Interviewer: The target is the chemotaxis protein CheW from Planctomycetota, with the sequence: MTSNGEGNPSTDSSSSGQEAYCTFRVSELLFGVAVRQVQEVLRSQRTTRVPLAPFSVHGLMNLRGQIVSAIDLRKQLGLDSLTKEQSDAMNVVIRTEDGPTSLMVDEIGDVIAVQSDRFETPPETLQGPPRELIRGAFKLENELLLILDTSCVIKFAA

The starting minibinder is: PEKYEQKYDYKKFKGLIEVLAEISLRMIEREYKEKNGKEVKFDIDIEVDDEKNEVTIIFKAIPQ

Folding the sequences together gives this model.
């Protein structure tokens, strides 16, 4: 009787090693969200402002008949939200349990595969949006890939 | 002692400086150990130059 084709069960398949991130820039910083959470990436979209919306909600956009919130990540991160944003912003549409939500970003980067065991988390840091929006990071050759906590992004836009 | 620096626009990044510094510290210590085979702790100094609108995060090896 031969063993199953896998051979060695101690090879932990959950450490299949690699995770892929859709990357994008907000200011000079490189951020990522798991590719499986990204529905689509869009060029700048028209938005309608919402009176009394939370400060980081830029407005609403119409995505093929569906109304989707557009969240201004520069504002959530406390970065300078100057200027070029309306015509130059890109939209990373992510899946959430309440439907799609758009993240407004400055530029789209590559999809990057990284070794999951190289992930570093901040231990204890500032309370509030700057710290909580960053789940952790990977070291790339010349910069950090900061992994966005999309649950916190949604929470702080509510 | 070994030293590493990062510079950022102060007004733009001041809300993120501590999280960037702490993540970078962990990365620097990890890379140092992998490259040199020895654990070395680093200290963080943060210097703000208001006239230039600059903040510098400085990582210095702590003498063993």

Designer: Every structure and binding outcome here comes from prediction, not measurement.

Interviewer: Does F13M make this design a weaker binder of CheW?

Designer: No, predicted binding is about unchanged. Binder position 13 lies in a loop, and with either an aromatic ring or a flexible methionine there, the design has no reliable placement on the target.

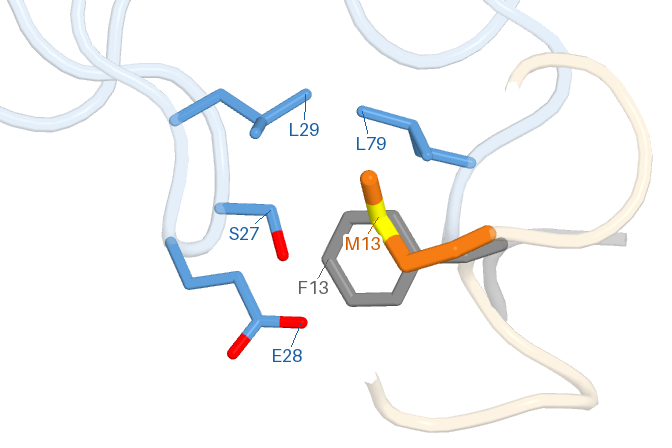
F13M, with the old side chain in gray, the new one in orange, and target residues S27, E28, L29 and L79 in blue. The close-ups each come from a single predicted structure, whose polar contacts are dashed; the text goes by what most predictions agree on, which may be fewer bonds.

Interviewer: How does K12N with I23Y fare against the starting design?

Designer: About equally, in the prediction. The loop loses a positive charge and the helix gains an aromatic ring, but how the binder sits remains uncertain.

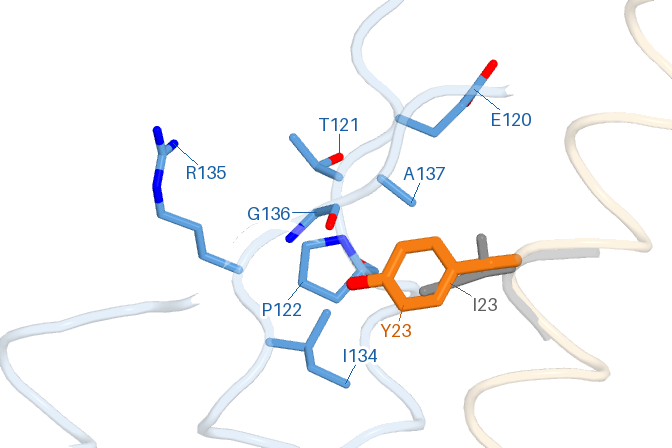
I23Y near target residues including P122, I134, G136 and A137.

Interviewer: What is the expected outcome of E22L with S24F?

Designer: Probably diminished binding. Both changes make the helix more hydrophobic, but there are no trustworthy contacts to explain the loss.

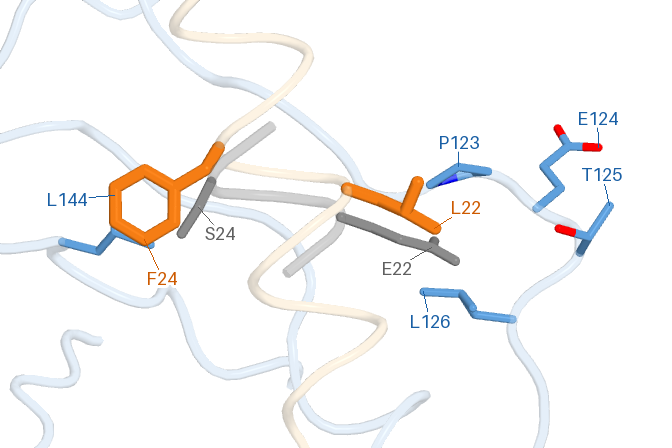
E22L and S24F with target residues P123, E124, T125, L126 and L144.

Interviewer: Would K12R with R30M strengthen the grip?

Designer: No, the predicted grip weakens. The loop keeps its positive charge while the helix loses one. With the placement still unsettled, I can't say which matters.

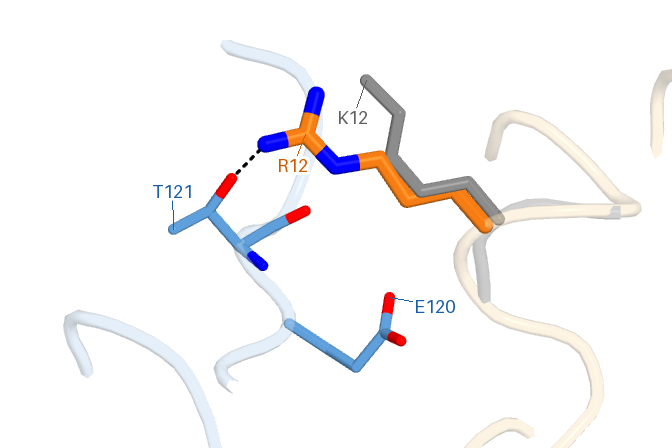
K12R near target E120 and T121, with the old binder laid onto the new pose.

Interviewer: I only have budget for changes that improve binding. Does V19S qualify?

Designer: It doesn't; predicted binding goes down. Serine is less hydrophobic than valine, so the helix may lose a useful packing surface, though no dependable structure confirms that. The starting design stays.

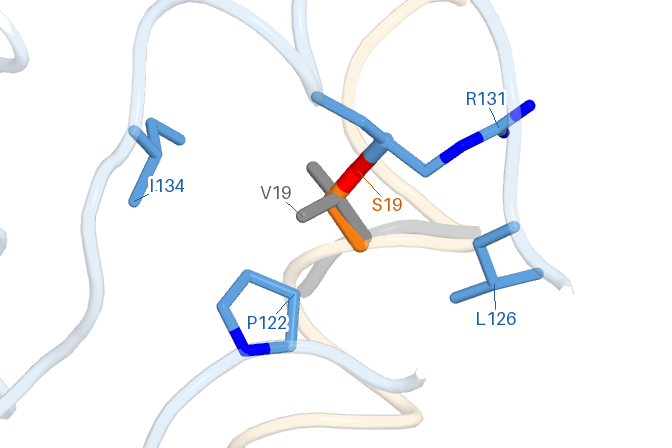
V19S with target residues P122, L126, R131 and I134.

Interviewer: Does G15P make it a weaker binder?

Designer: No, a stronger one by prediction, and it now has a credible position on CheW. The proline rests against target G78 and P130. Replacing flexible glycine may stiffen the binder's loop while adding a small nonpolar surface. This becomes the best design so far.

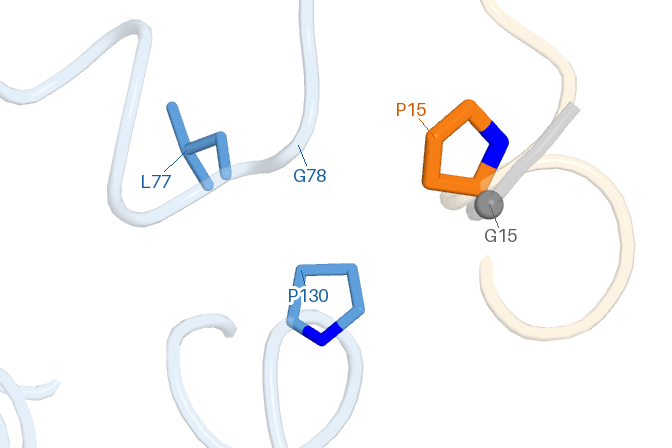
G15P with target residues L77, G78 and P130.

Interviewer: How does adding K12H and L16F compare with that?

Designer: It is predicted to fare worse. In the binder's loop, K12 forms a salt bridge with target E28, whereas histidine only grazes target S27, L79 and S81. Binder L16 touches target P130, and phenylalanine also reaches L29, L77, L79 and I134. Yet binder P15 loses its packing, and binder E18 its salt bridge to target R131. The larger ring may displace its neighbours, but this round doesn't separate the two changes.

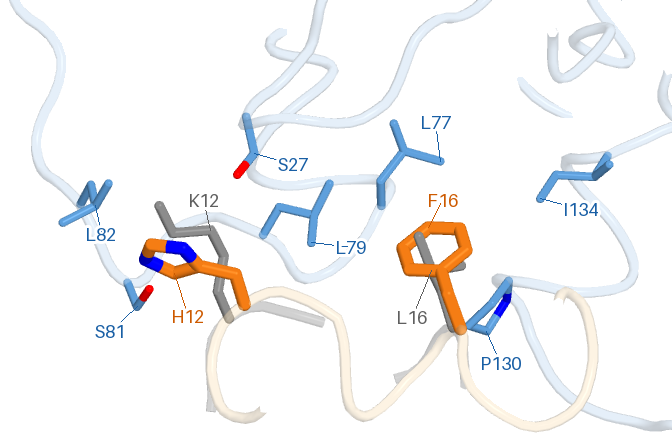
L16F and K12H with target residues including S27, L77, L79, P130 and I134.

Interviewer: What should I expect from R26K with M27I?

Designer: Greatly improved binding, as modelled. On the binder's helix, lysine keeps arginine's hydrogen bond to the backbone of target T121, while its packing moves from target T121 and P123 to E120 and T121. Isoleucine retains methionine's contacts with target E120 and K139 but gives up A137, F138 and L144. Binder R30 also leaves the backbone of target D117 and settles against E120. The shorter side chains may seat the helix better, though neither can be credited alone. Both carry forward.

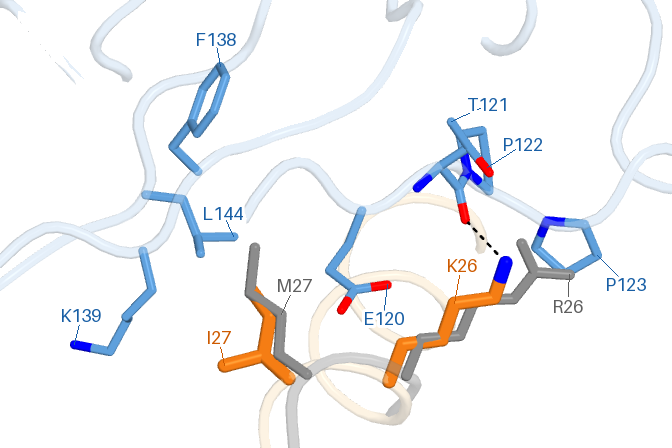
M27I and R26K with target residues including E120, T121, P123 and K139.

Interviewer: Would Q6K with F13V tighten the hold on CheW?

Designer: Yes, predicted binding strengthens greatly. Binder position 6, on the first strand, has no lasting target contact either way. Valine 13 keeps phenylalanine's contacts with target E28 and L29 but releases L79, which binder P15 now touches. Binder K12 gains a backbone hydrogen bond to target S27, and binder E18 meets target L126. A compact, branched residue may let the loop settle, something methionine shows no sign of doing in the starting design. Q6K could still contribute, and both join the best design so far.

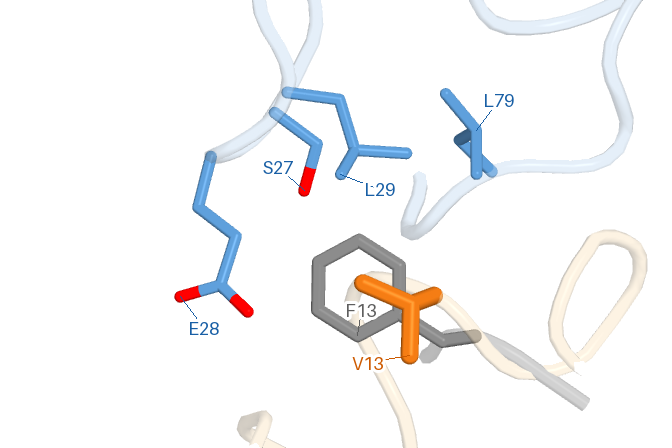
F13V with target residues S27, E28, L29 and L79.

Interviewer: Does I28V with N36H earn a place in my budget?

Designer: It doesn't; predicted binding is flat. Neither helix position steadily engages the target, before or after. Binder E31 stops packing against target K139, at no evident cost.

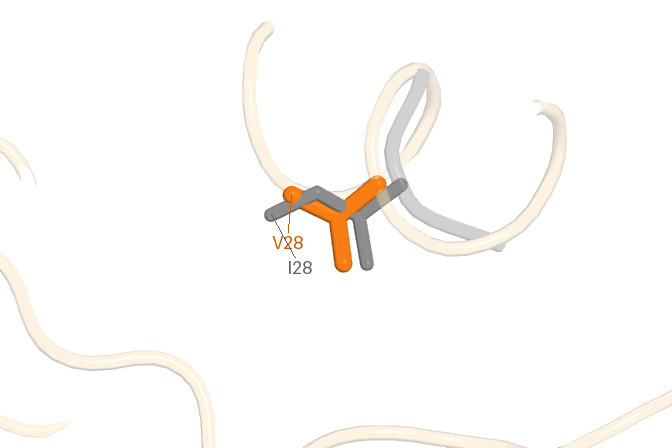
I28V, with no target residue close enough to draw.

Interviewer: Do E31D and D45E weaken the binder?

Designer: No, computed binding is about the same. On the helix, E31 both lies against target K139 and forms a salt bridge with it. The shorter aspartate loses that packing but bridges to target R118 and K139, so keeping the negative charge may suffice. Binder position 45, on the second strand, makes no consistent contact. Neither change is kept.

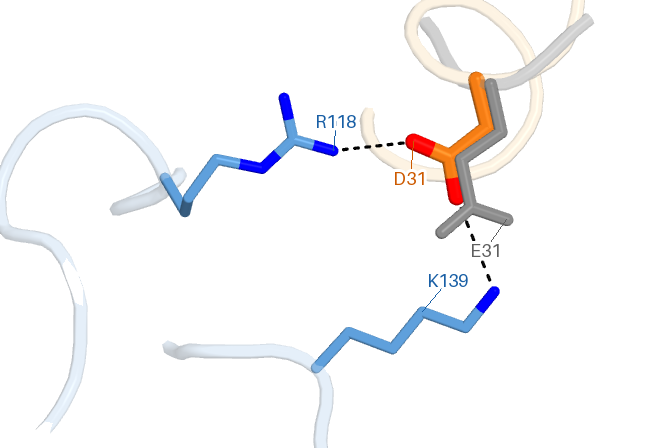
E31D with target residues R118 and K139.

Interviewer: How does N36H alone fare against the best design so far?

Designer: About equally, by prediction. That fits a helix position where neither asparagine nor histidine holds on to the target.

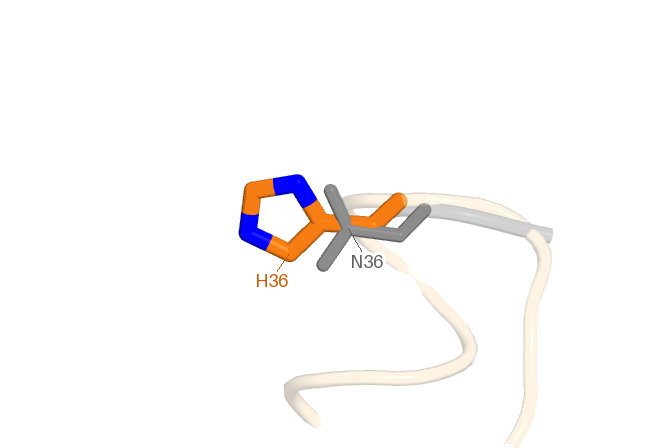
N36H, with no target residue near enough to show.

Interviewer: What is the expected result of K3R with D9N?

Designer: Probably unchanged binding. Both sit on the binder's first strand, where position 3 has no stable target partner. Position 9 makes a backbone hydrogen bond to target E28 as either residue, so that bond apparently doesn't need the charge.

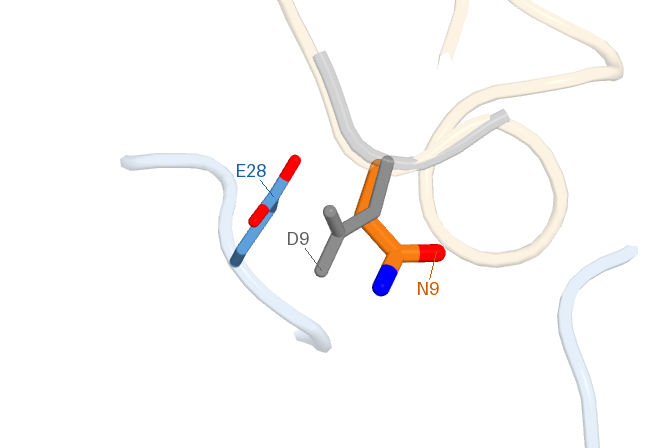
D9N with target residue E28.

Interviewer: Would V19I with E31D strengthen the grip?

Designer: No, it sharply weakens the predicted grip. Binder V19 nestles against target R131 and I134, and isoleucine additionally reaches P122, L126 and P130. Meanwhile binder E18 loses both its contact with target L126 and its salt bridge to R131. Binder D31 pairs with target R118 instead of K139. Since E31D is tolerated in an earlier round, I suspect isoleucine's extra carbon crowds a snug site.

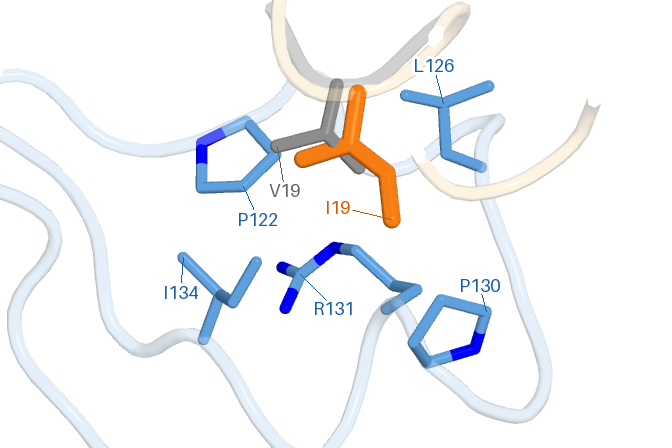
V19I with target residues P122, L126, P130, R131 and I134.

Interviewer: Does D9N alone qualify for my budget?

Designer: It doesn't; modelled binding stays level. The backbone hydrogen bond to target E28 again survives the swap from acid to amide.

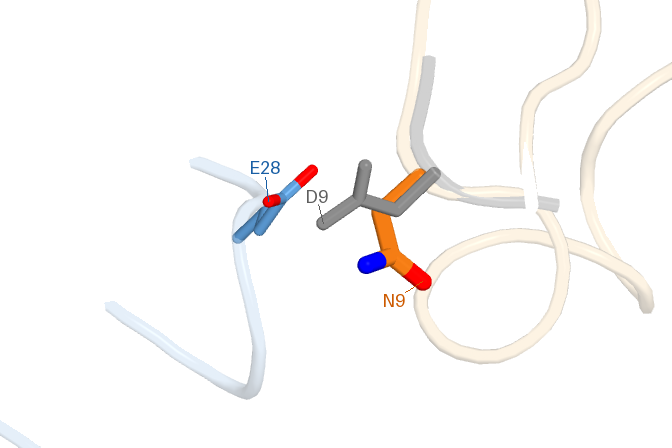
D9N beside target E28.

Interviewer: Does V19I with I28V make a weaker binder?

Designer: Yes, far weaker in the prediction. Isoleucine 19 again spreads onto target P122 and P130. Binder E18 loses target L126, binder P15 loses target P130, and binder K12 loses its backbone bond to target S27. Position 28 still has no steady contact. V19I now accompanies two large losses, each with a partner tolerated elsewhere, so it is the likely cause. Given V19S too, the site seems to prefer something both nonpolar and small.

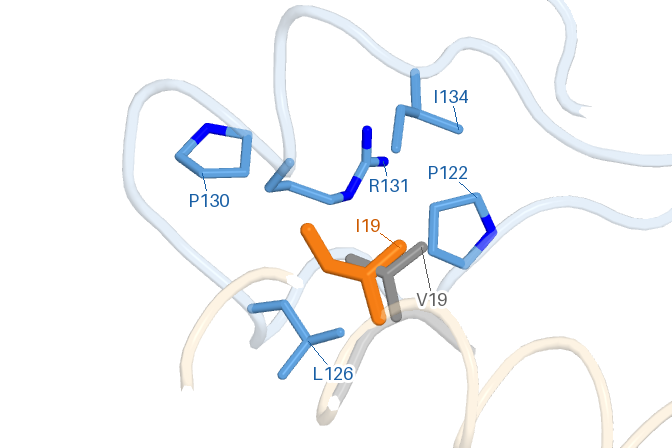
V19I among target residues P122, L126, P130, R131 and I134.

Interviewer: How does E31D with D50Y compare with the best design so far?

Designer: It is predicted to fare about equally. Aspartate again pairs with target R118 and K139, although binder R30 no longer leans on target E120. Binder position 50 lies in a loop with no persistent target contact as either residue.

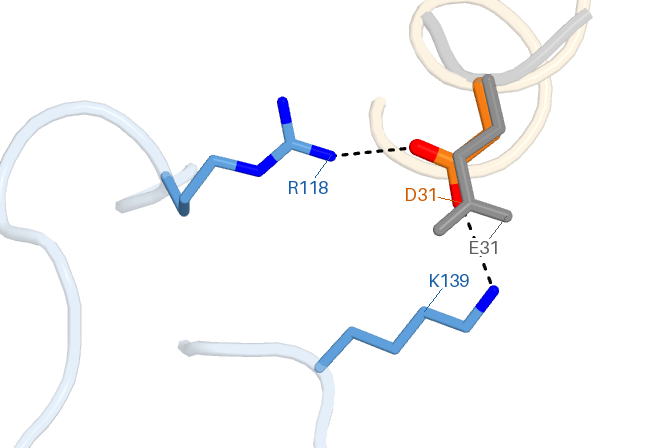
E31D beside target R118 and K139.

Interviewer: What is the expected outcome of D9P with I27Y?

Designer: Probably much diminished binding, and the binder can no longer be placed reliably. Beforehand, binder D9 makes its backbone bond to target E28, and binder I27 fits against target E120 and K139. Proline lacks a backbone amide hydrogen and can distort a strand, while tyrosine may be too bulky for its site. Either could be responsible.

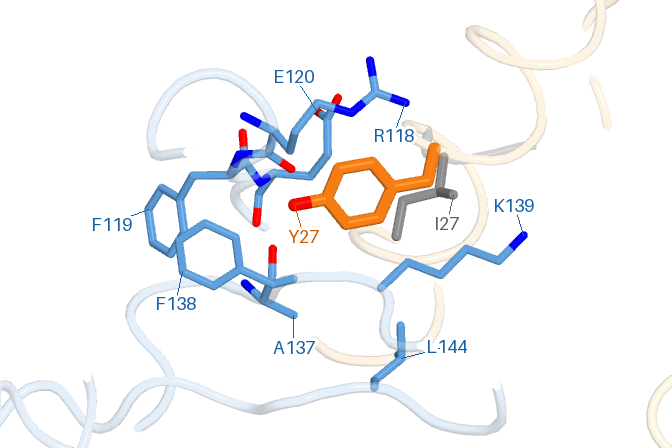
I27Y near target residues including E120, A137, K139 and L144, with the variant laid onto the earlier design's pose.

Interviewer: Which design is best overall?

Designer: The one carrying Q6K, F13V, G15P, R26K and M27I, predicted to bind far better than the start and with a confidently modelled interface. Its sequence is: PEKYEKKYDYKKVKPLIEVLAEISLKIIEREYKEKNGKEVKFDIDIEVDDEKNEVTIIFKAIPQ

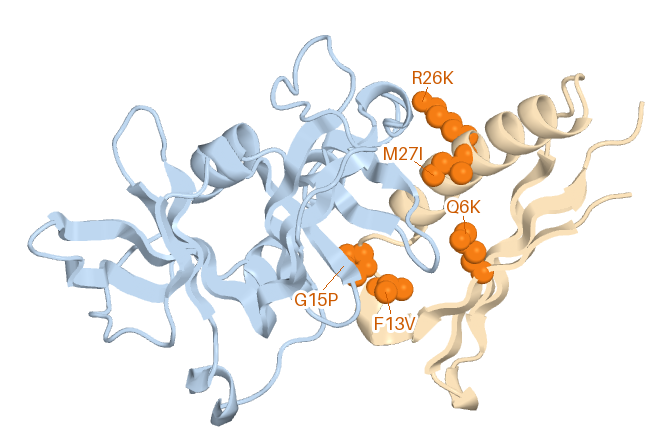
The whole final complex, with the target in pale blue, the binder in pale orange, and side chains that differ from the start as orange spheres.

Interviewer: What does this target want from a binder?

Designer: The predictions favor a strand and compact loop lying along target S27 to L29. Binder D9 and K12 supply backbone hydrogen bonds, Y8 and a small V13 cover target L29, and a rigid P15 meets target G78, L79 and P130.

Along the helix, they favor modestly sized hydrophobic side chains: binder V19 against target R131 and I134, L20 against target L29 and L146, I23 against target P122, G136 and A137, and I27 against target E120 and K139. Charged residues border that patch. Binder E18 pairs with target R131, R30 with target E120, an acid at 31 with target K139, and E34 with target R118, while K26 bonds to the backbone of target T121.

They argue against serine or isoleucine at binder position 19, and against the pairs K12H with L16F, D9P with I27Y and, in the starting design, E22L with S24F and K12R with R30M. The changes at binder positions 3, 28, 36, 45 and 50 appear to offer little. Above all, they favor side chains that fit without disturbing their neighbours over larger ones that merely touch more of CheW.